# Fitting a nanobody to an ABM domain-containing protein

Let's begin with the surface our nanobody covers. The target, an ABM domain-containing protein from Burkholderiales, presents the end of a helix, the loop that follows it and several strands with exposed hydrophobic side chains. Stretches near both ends of its chain border this patch.

Here is the target: MNAAQKPRVTDGHVVTVYFQVRSEHLDDFRQAILENAHASLTLEFGCLAFDVCEDVERQKFFLYELYTSARAFAEHLETTHFKAFDSMSSKWISDKTVTQYARLTSGVPAMQHEED

And here is the starting nanobody: QVQLVESGGGLVQAGGSLRLSCAASGNLYNVRKVGWYRQTPGSQRELVATILYIGGRFAGNTNYVDSVKGRFTISGDNAKNTVYLQMSSLKPEDTAVYYCNLLGLDPVGRAIVDYWGQGTQVTVSS

Predicted structure:
């Protein structure tokens, strides 16, 4: 059986995060979240994307995170770099919303073209 | 489709050196991580080293398992799409089958895929 070269295929696990940041802490928060994003991408096998976006006018941040699985996200929450960030940032933010999604990878409905 | 060709394994005495190579071909634009894993019989594959890969190029951000830090170096050659694992100061406990791995998104950017080589045996004698 020579299936060892066939790729494994998964859909992935998406996490989005919104932060409202207190204006006097924007510079500290920005530095810390970028350091956490860098550590997550570098040190965590299962972290494939960690995009940090800033709404400067409203002092909000949006994160888009892609993990290989829900287990990979659970492992992220146990890392030293996440725990350090979470502890520090709690003093700098007024609101945080975390939402998780099962990622869907097919965008073309088969029913519209053929196959049933 | 992505293909991986590993080479460089063999028998070496403790304290010796080997360089593993993994040449990758195909559409690699959406690959995000490239790495080496190793496996002994009866155990799960263990991460050895990784290097980030962005936009079809090695990015240079590397990570190592503690047991190989200071002894192993992962690097990439963008012109050849080849990743290397330079292994020095080899120990008998480094004996394993070493696998090249690519992890990222498929060419259209939808599914997460990982690609594995066939493996190359490294045997370190005492």
């Amino acid at each position: 059986m020579n299936a060892a070269q066939k790729p494994r295929v998964t859909d992935g696990h998406v996490v989005t995060v919104y932060f409202q940041v207190r204006s006097e802490h924007l510079d500290d928060f920005r530095q810390a979240i970028l350091e956490n994003a860098h550590a997550s991408l570098t040190l965590e096998f299962g972290c494939l994307a960690f995009d940090v976006c800033e709404d400067v006018e409203r002092q909000k941040f949006f994160l888009y995170e892609l993990y290989t699985s829900a287990r990979a996200f659970a492992e992220h929450l146990e890392t030293t770099h996440f725990k350090a960030f979470d502890s520090m940032s709690s003093k700098w933010i007024s609101d945080k919303t975390v939402t998780q999604y099962a990622r869907l990878t097919s965008g073309v409905p088969a029913m519209q073209h053929e196959e049933d | 489709q992505v293909q991986l060709v590993e080479s460089g394994g063999g028998l070496v005495q403790a304290g010796g050196s080997l360089r593993l190579s993994c040449a990758a071909s195909g559409n690699l634009y959406n690959v995000r991580k490239v790495g080496w894993y190793r496996q002994t019989p009866g155990s799960q594959r263990e991460l050895v080293a990784t290097i980030l890969y962005i936009g079809g190029r090695f990015a240079g951000n590397t990570n190592y398992v503690d047991s190989v830090k200071g002894r192993f170096t992962i690097s990439g050659d963008n012109a050849k799409n080849t990743v290397y694992l330079q292994m020095s100061s080899l120990k008998p406990e480094d004996t394993a089958v070493y696998y090249c791995n690519l992890l990222g998104l498929d060419p259209v950017g939808r599914a997460i895929v990982d690609y594995w080589g066939q493996g190359t045996q490294v045997t370190v004698s005492s």

At the outset, binder K33 hydrogen-bonds to the backbone of target L41, E44 and C47, while the binder's CDR3 loop pairs backbone to backbone with target R8 and T10. We compare each candidate with the best design so far, the parent, and every substitution is in the binder. All structures and outcomes here are computed rather than measured, so real binding may differ.

## K33H

The K33H variant is thought to leave the binder less able to bind the target. The parent's lysine, in CDR1, reaches the backbone of target L41, E44 and C47; with histidine, the binder cannot be placed reliably. Being shorter and mostly uncharged, histidine presumably suits those carbonyl oxygens less well. We keep lysine.

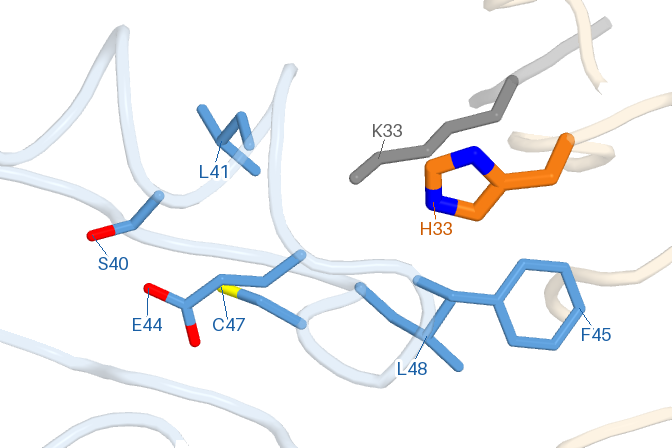
K33H beside target L41, E44 and C47, with the old side chain gray, the new one orange and target residues blue. In every panel, a dashed line is a polar contact in that particular model; the discussion ignores those that don't recur across predictions.

## V108G and D114Y

With V108G and D114Y, both in CDR3, the interface is predicted to bind better. Binder position 108 makes no lasting contact before or after. Tyrosine retains the aspartate's backbone pairing with target R8, rests against target R8 and T68, and hydrogen-bonds to the latter. Binder L47 also gains contact with target F45. We cannot divide the credit, and both substitutions enter the parent.

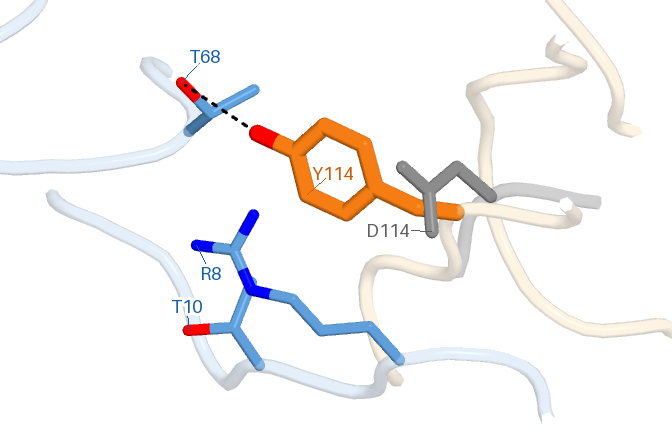
D114Y with target R8, T10 and T68.

## L103K and Y114N

Per the model, combining L103K and Y114N probably lowers affinity. In the parent's CDR3, the leucine lies against target F45, L48 and T68, and the tyrosine against target R8 and T68. The candidate has no dependable arrangement. A charge in that hydrophobic patch could be costly, as could losing the ring. The parent stays.

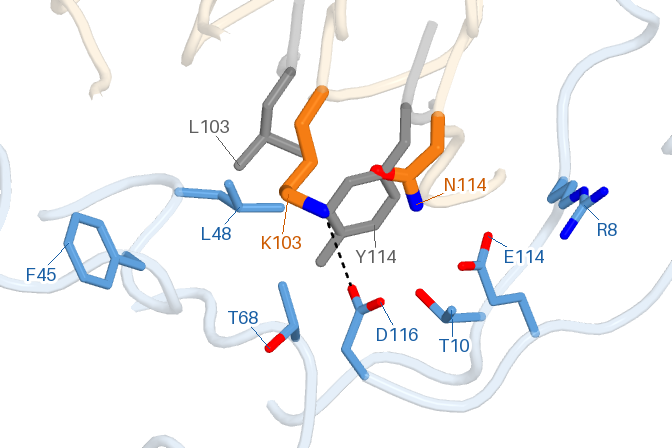
L103K and Y114N near target R8, F45, L48 and T68.

## K33N

K33N is expected to leave the binder far less able to bind. The lysine bonds to the target backbone and now also leans on target F45, whereas asparagine yields no convincing complex. Asparagine can donate hydrogen bonds, so the likely shortfall is reach or charge. Lysine remains.

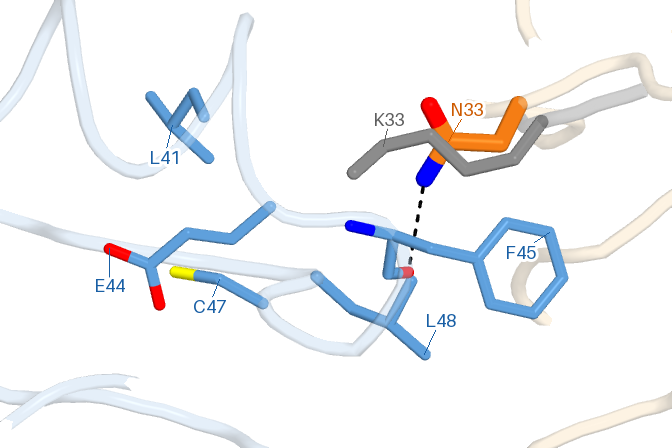
K33N beside target L41, E44, F45 and C47.

## A111E

For A111E, the modelled interface binds worse. This CDR3 alanine only grazes target V9, T10, R103 and T105. You might expect glutamate to pair with that arginine, but the binder's placement becomes uncertain. Perhaps the site accommodates a larger, charged group poorly. We retain alanine.

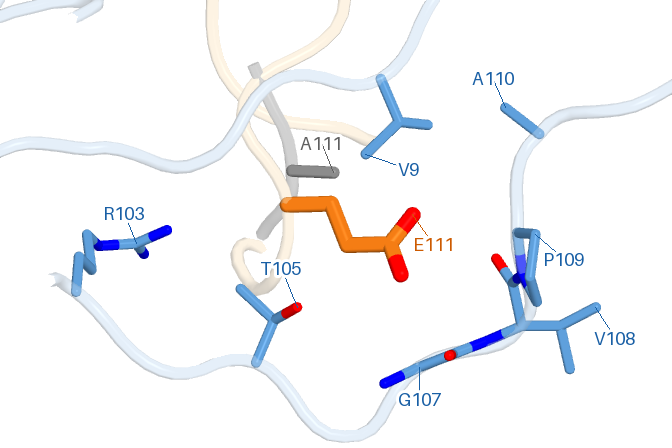
A111E near target V9, R103 and T105.

## Y53R

The model suggests that Y53R probably boosts affinity. Neither residue at this CDR2 position holds a steady contact with the target. Elsewhere, binder R32 settles against target L48, and binder L52 against target L41. The benefit may therefore be indirect, though the contacts don't reveal how. This candidate becomes the parent.

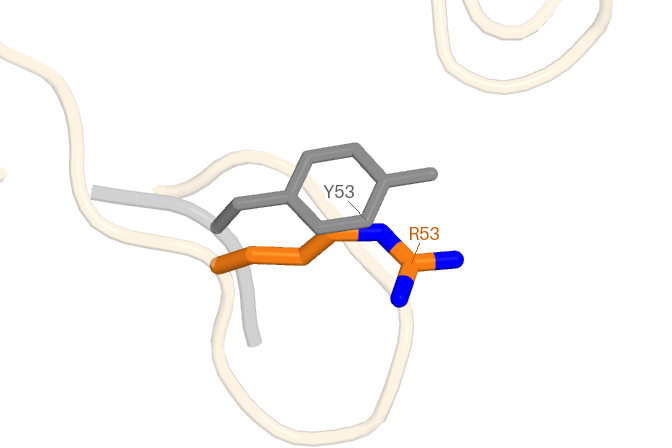
Y53R, with no target residue near enough to be drawn.

## R32L and R110N

Together, R32L and R110N are thought to leave the binder much less able to bind. In CDR1, R32 touches target L48 and bonds to its backbone. In CDR3, R110 bonds through its own backbone to target R103 and touches target T105. With both replaced, no trustworthy pose emerges, and we cannot apportion the loss. Neither is kept.

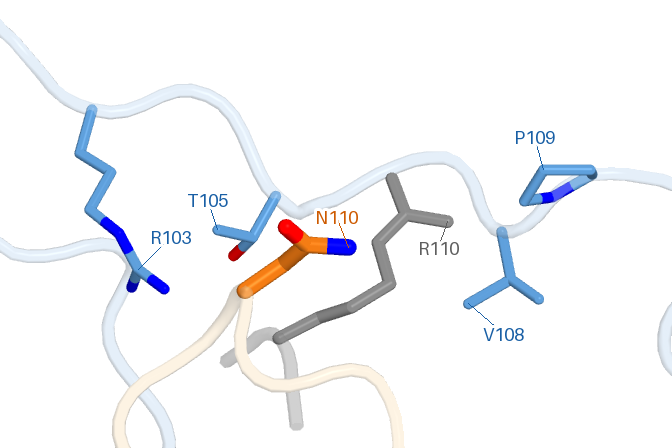
R110N near target R103, T105 and V108, with the variant laid onto the parent's pose.

## G35Q

For G35Q, the interface is computed to bind better. The CDR1 glycine just brushes target F45, while glutamine lightly touches target T42, E44 and F45. Notice the neighbours: binder K33, L47 and T50 give up packing against target F45, but binder L47 now meets target L43, and binder T50 rests on target T42 and bonds to its backbone. Glutamine may help by reseating this face against the helix end. We carry it forward.

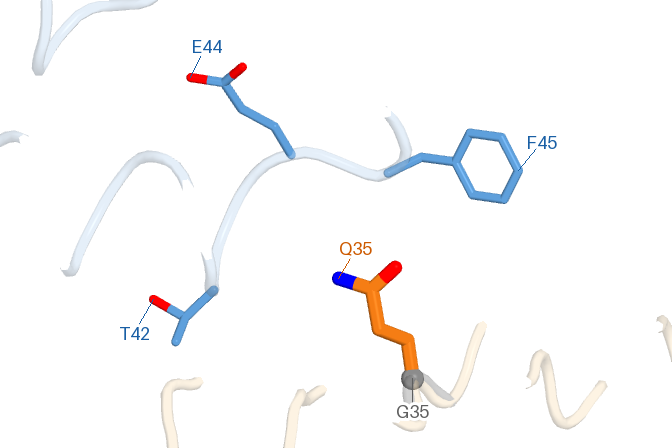
G35Q beside target T42, E44 and F45, with the old binder laid onto the new pose.

## R110E

Per the model, R110E probably does not alter affinity. This CDR3 residue keeps its backbone bond to target R103, trades contact with target V108 for T105, and adds hydrogen bonding to target S106. Tolerance of a reversed charge suggests that the backbone matters more here. The parent is unchanged.

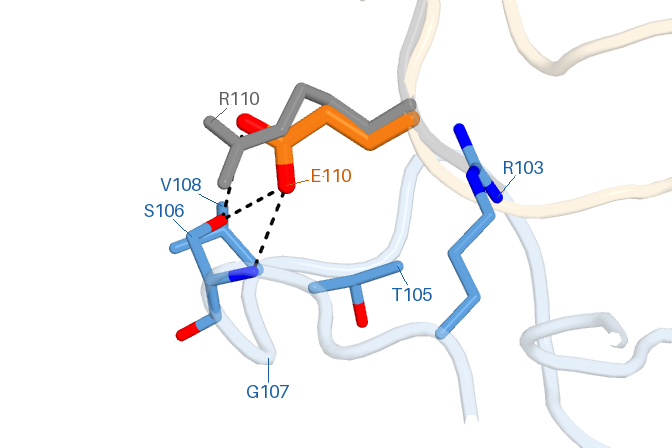
R110E with target R103, T105, S106 and V108.

## G104F

G104F is predicted to leave the binder less able to bind. The CDR3 glycine skims target L48, yet phenylalanine finds no stable partner. Some packing appears elsewhere, but binder R110 also comes close to the like charge of target R103. The ring may be pushing the loop out of shape, and we keep glycine.

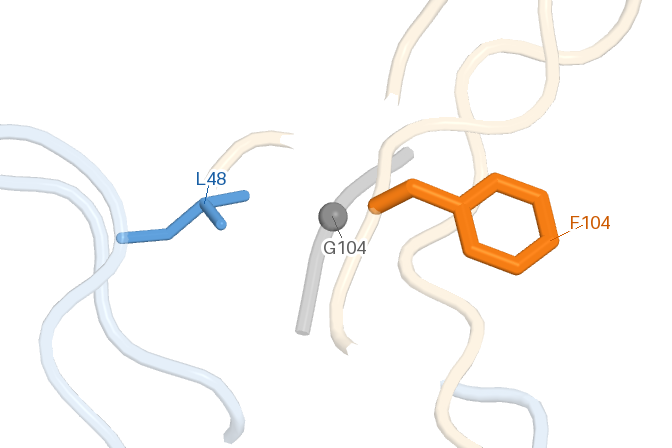
G104F beside target L48.

## I112V

With I112V, the modelled interface binds no differently. Valine preserves this CDR3 position's backbone pairing with target T10 and its packing against target L48 and T68, while losing packing against target T10 and L66. A smaller branched hydrophobe apparently suffices, but the parent keeps isoleucine.

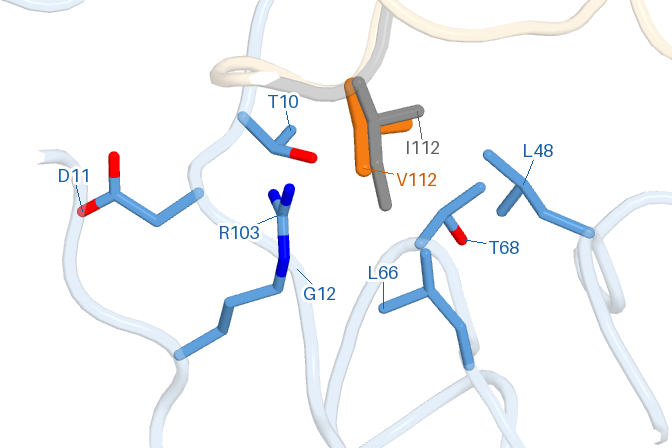
I112V among target T10, L48, L66 and T68.

## D106N

D106N probably leaves affinity where it is, according to the model. The CDR3 aspartate scarcely reaches target V108, and asparagine makes no persistent contact, so this charge seems to contribute little. We stay with the parent.

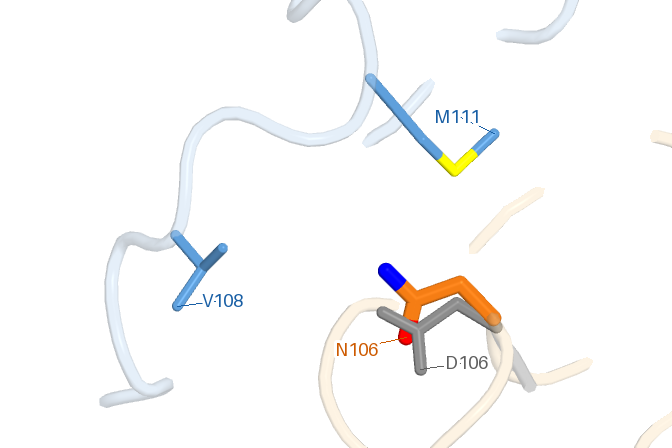
D106N near target V108 and M111.

## R32M

The R32M variant is thought to be far less able to bind the target. Yet methionine lies against target L48 just as the CDR1 arginine does, and binder L103 even gains contact with target F45. The contacts don't explain this large loss. Arginine stays.

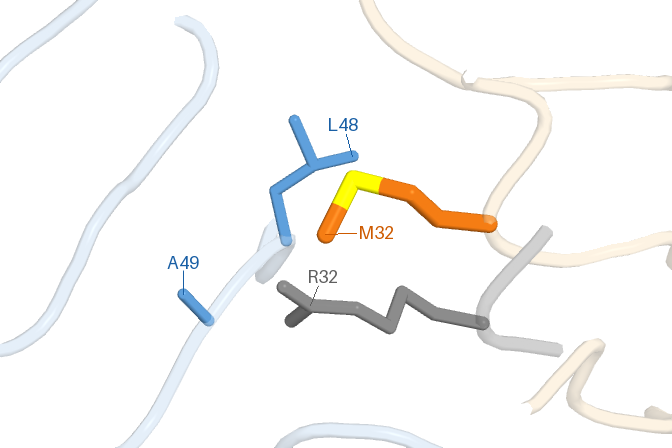
R32M beside target L48 and A49.

## Y114D

For Y114D, the interface is expected to bind about the same. Restoring the original CDR3 aspartate keeps the backbone pairing with target R8 and the packing against target R8 and F45. So the ring seems dispensable in this parent, which cautions us against crediting it for the earlier gain alongside V108G. Tyrosine remains in the parent.

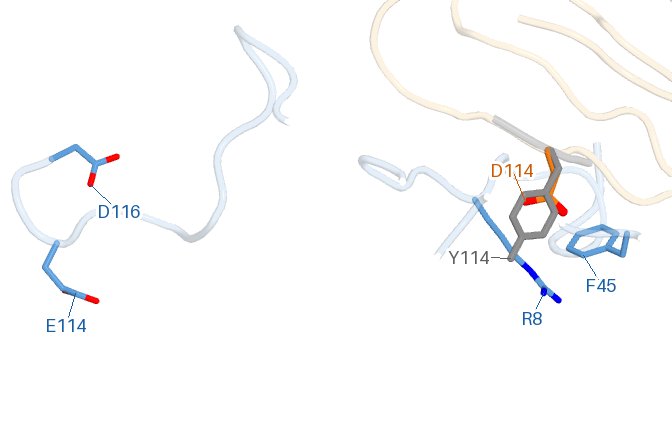
Y114D with target R8 and F45.

## T50A and L105F

Per the model, T50A with L105F probably lowers affinity sharply. In CDR2, alanine loses the threonine's hydrogen bond and packing with target T42, touching target F45 instead. In CDR3, phenylalanine meets target L66 where leucine meets target L48. The whole binder shifts, and its Y37 leaves target F45. The missing hydroxyl, the added bulk or both could be responsible, and we take neither substitution.

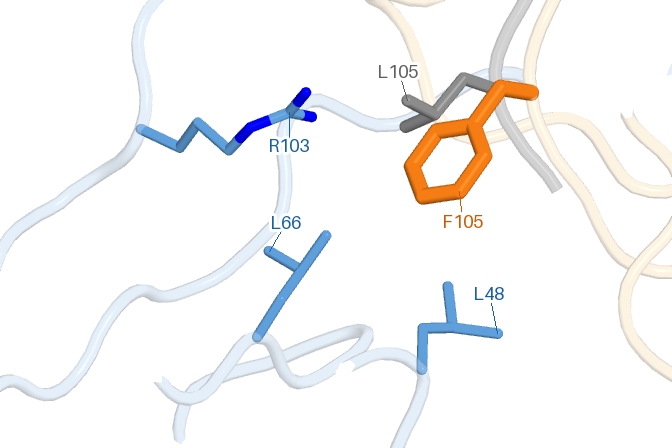
L105F near target L48, L66 and R103.

## G104W

G104W is expected to leave the binder much less able to bind. Glycine's light touch on target L48 gives way to a tryptophan without a lasting contact. The binder moves, its K33 loses the bond to the backbone of target F45, and its R32 parts from target L48. As with phenylalanine, we infer that this spot in CDR3 has little room for a ring. Glycine stays.

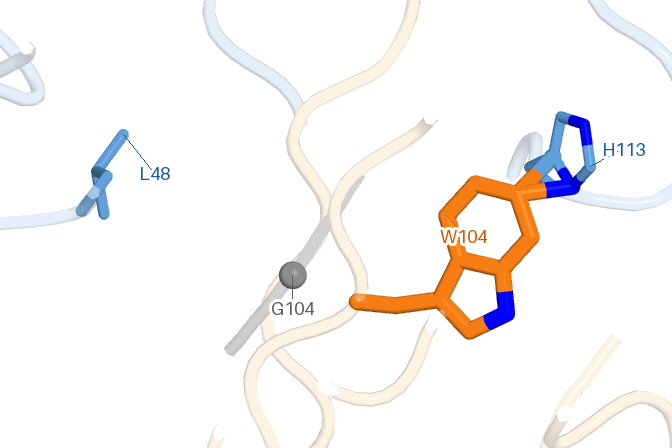
G104W with target L48 and H113.

## K33L and L103E

With K33L and L103E, the interface is predicted to bind far worse. The parent's K33 bonds to the backbone of target L41, E44, F45 and C47, and its L103 covers target L48; the candidate cannot be positioned with confidence. A leucine side chain cannot make those bonds, and glutamate brings charge to a hydrophobic contact, so either could hurt. Both are dropped.

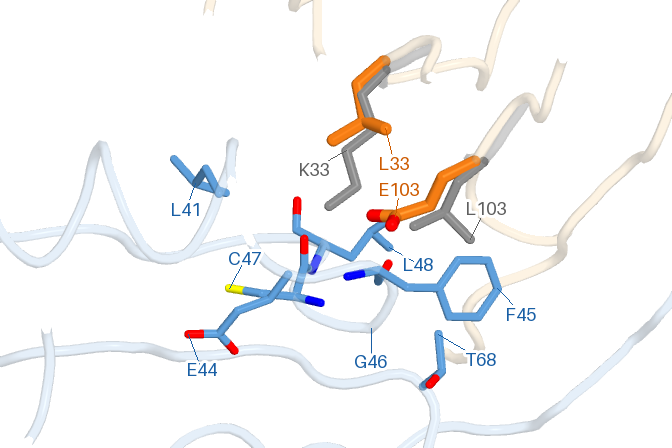
K33L and L103E near target L41, E44, F45, C47 and L48, with the variant laid onto the parent's pose.

## G35Q, Y53R, V108G and D114Y together

Our best design carries these four substitutions. It is predicted to bind far better than the starting nanobody, and its interface is modelled with confidence.

Here is its sequence: QVQLVESGGGLVQAGGSLRLSCAASGNLYNVRKVQWYRQTPGSQRELVATILRIGGRFAGNTNYVDSVKGRFTISGDNAKNTVYLQMSSLKPEDTAVYYCNLLGLDPGGRAIVYYWGQGTQVTVSS

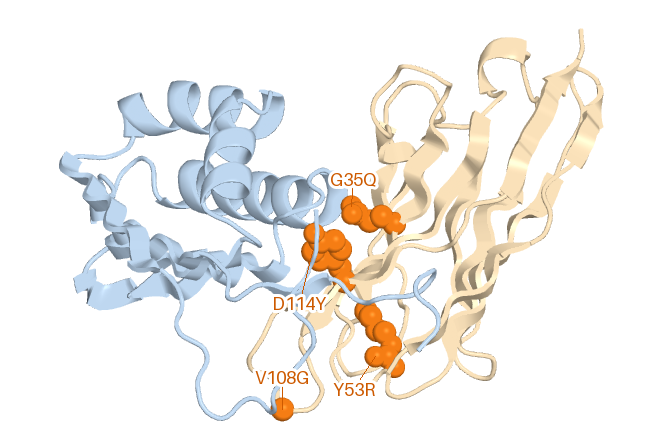
The whole final complex, with the target pale blue, the binder pale orange and side chains that differ from the start as orange spheres.

So what does this target want from a binder? The predictions favor lysine at binder position 33, reaching the target backbone where helix becomes loop, and arginine at 32, for reasons the contacts leave open. They favor a design with aliphatic side chains at binder positions 103, 105 and 112 around target L48, and with binder Y37 and W116 against target F45. Near the helix end, glutamine is preferred over glycine at binder position 35, with binder T50 bonding to target T42. Arginine is preferred over tyrosine at binder position 53, apparently indirectly.

Along CDR3, binder positions 110, 112 and 114 bond through their backbones to target R103, T10 and R8, and each tolerates a substitution that preserves the bond. What the predictions disfavor is replacing binder K33 or R32, large rings at binder position 104 and glutamate at 111. Charge at binder position 103 also looks risky, though we see it only alongside other substitutions.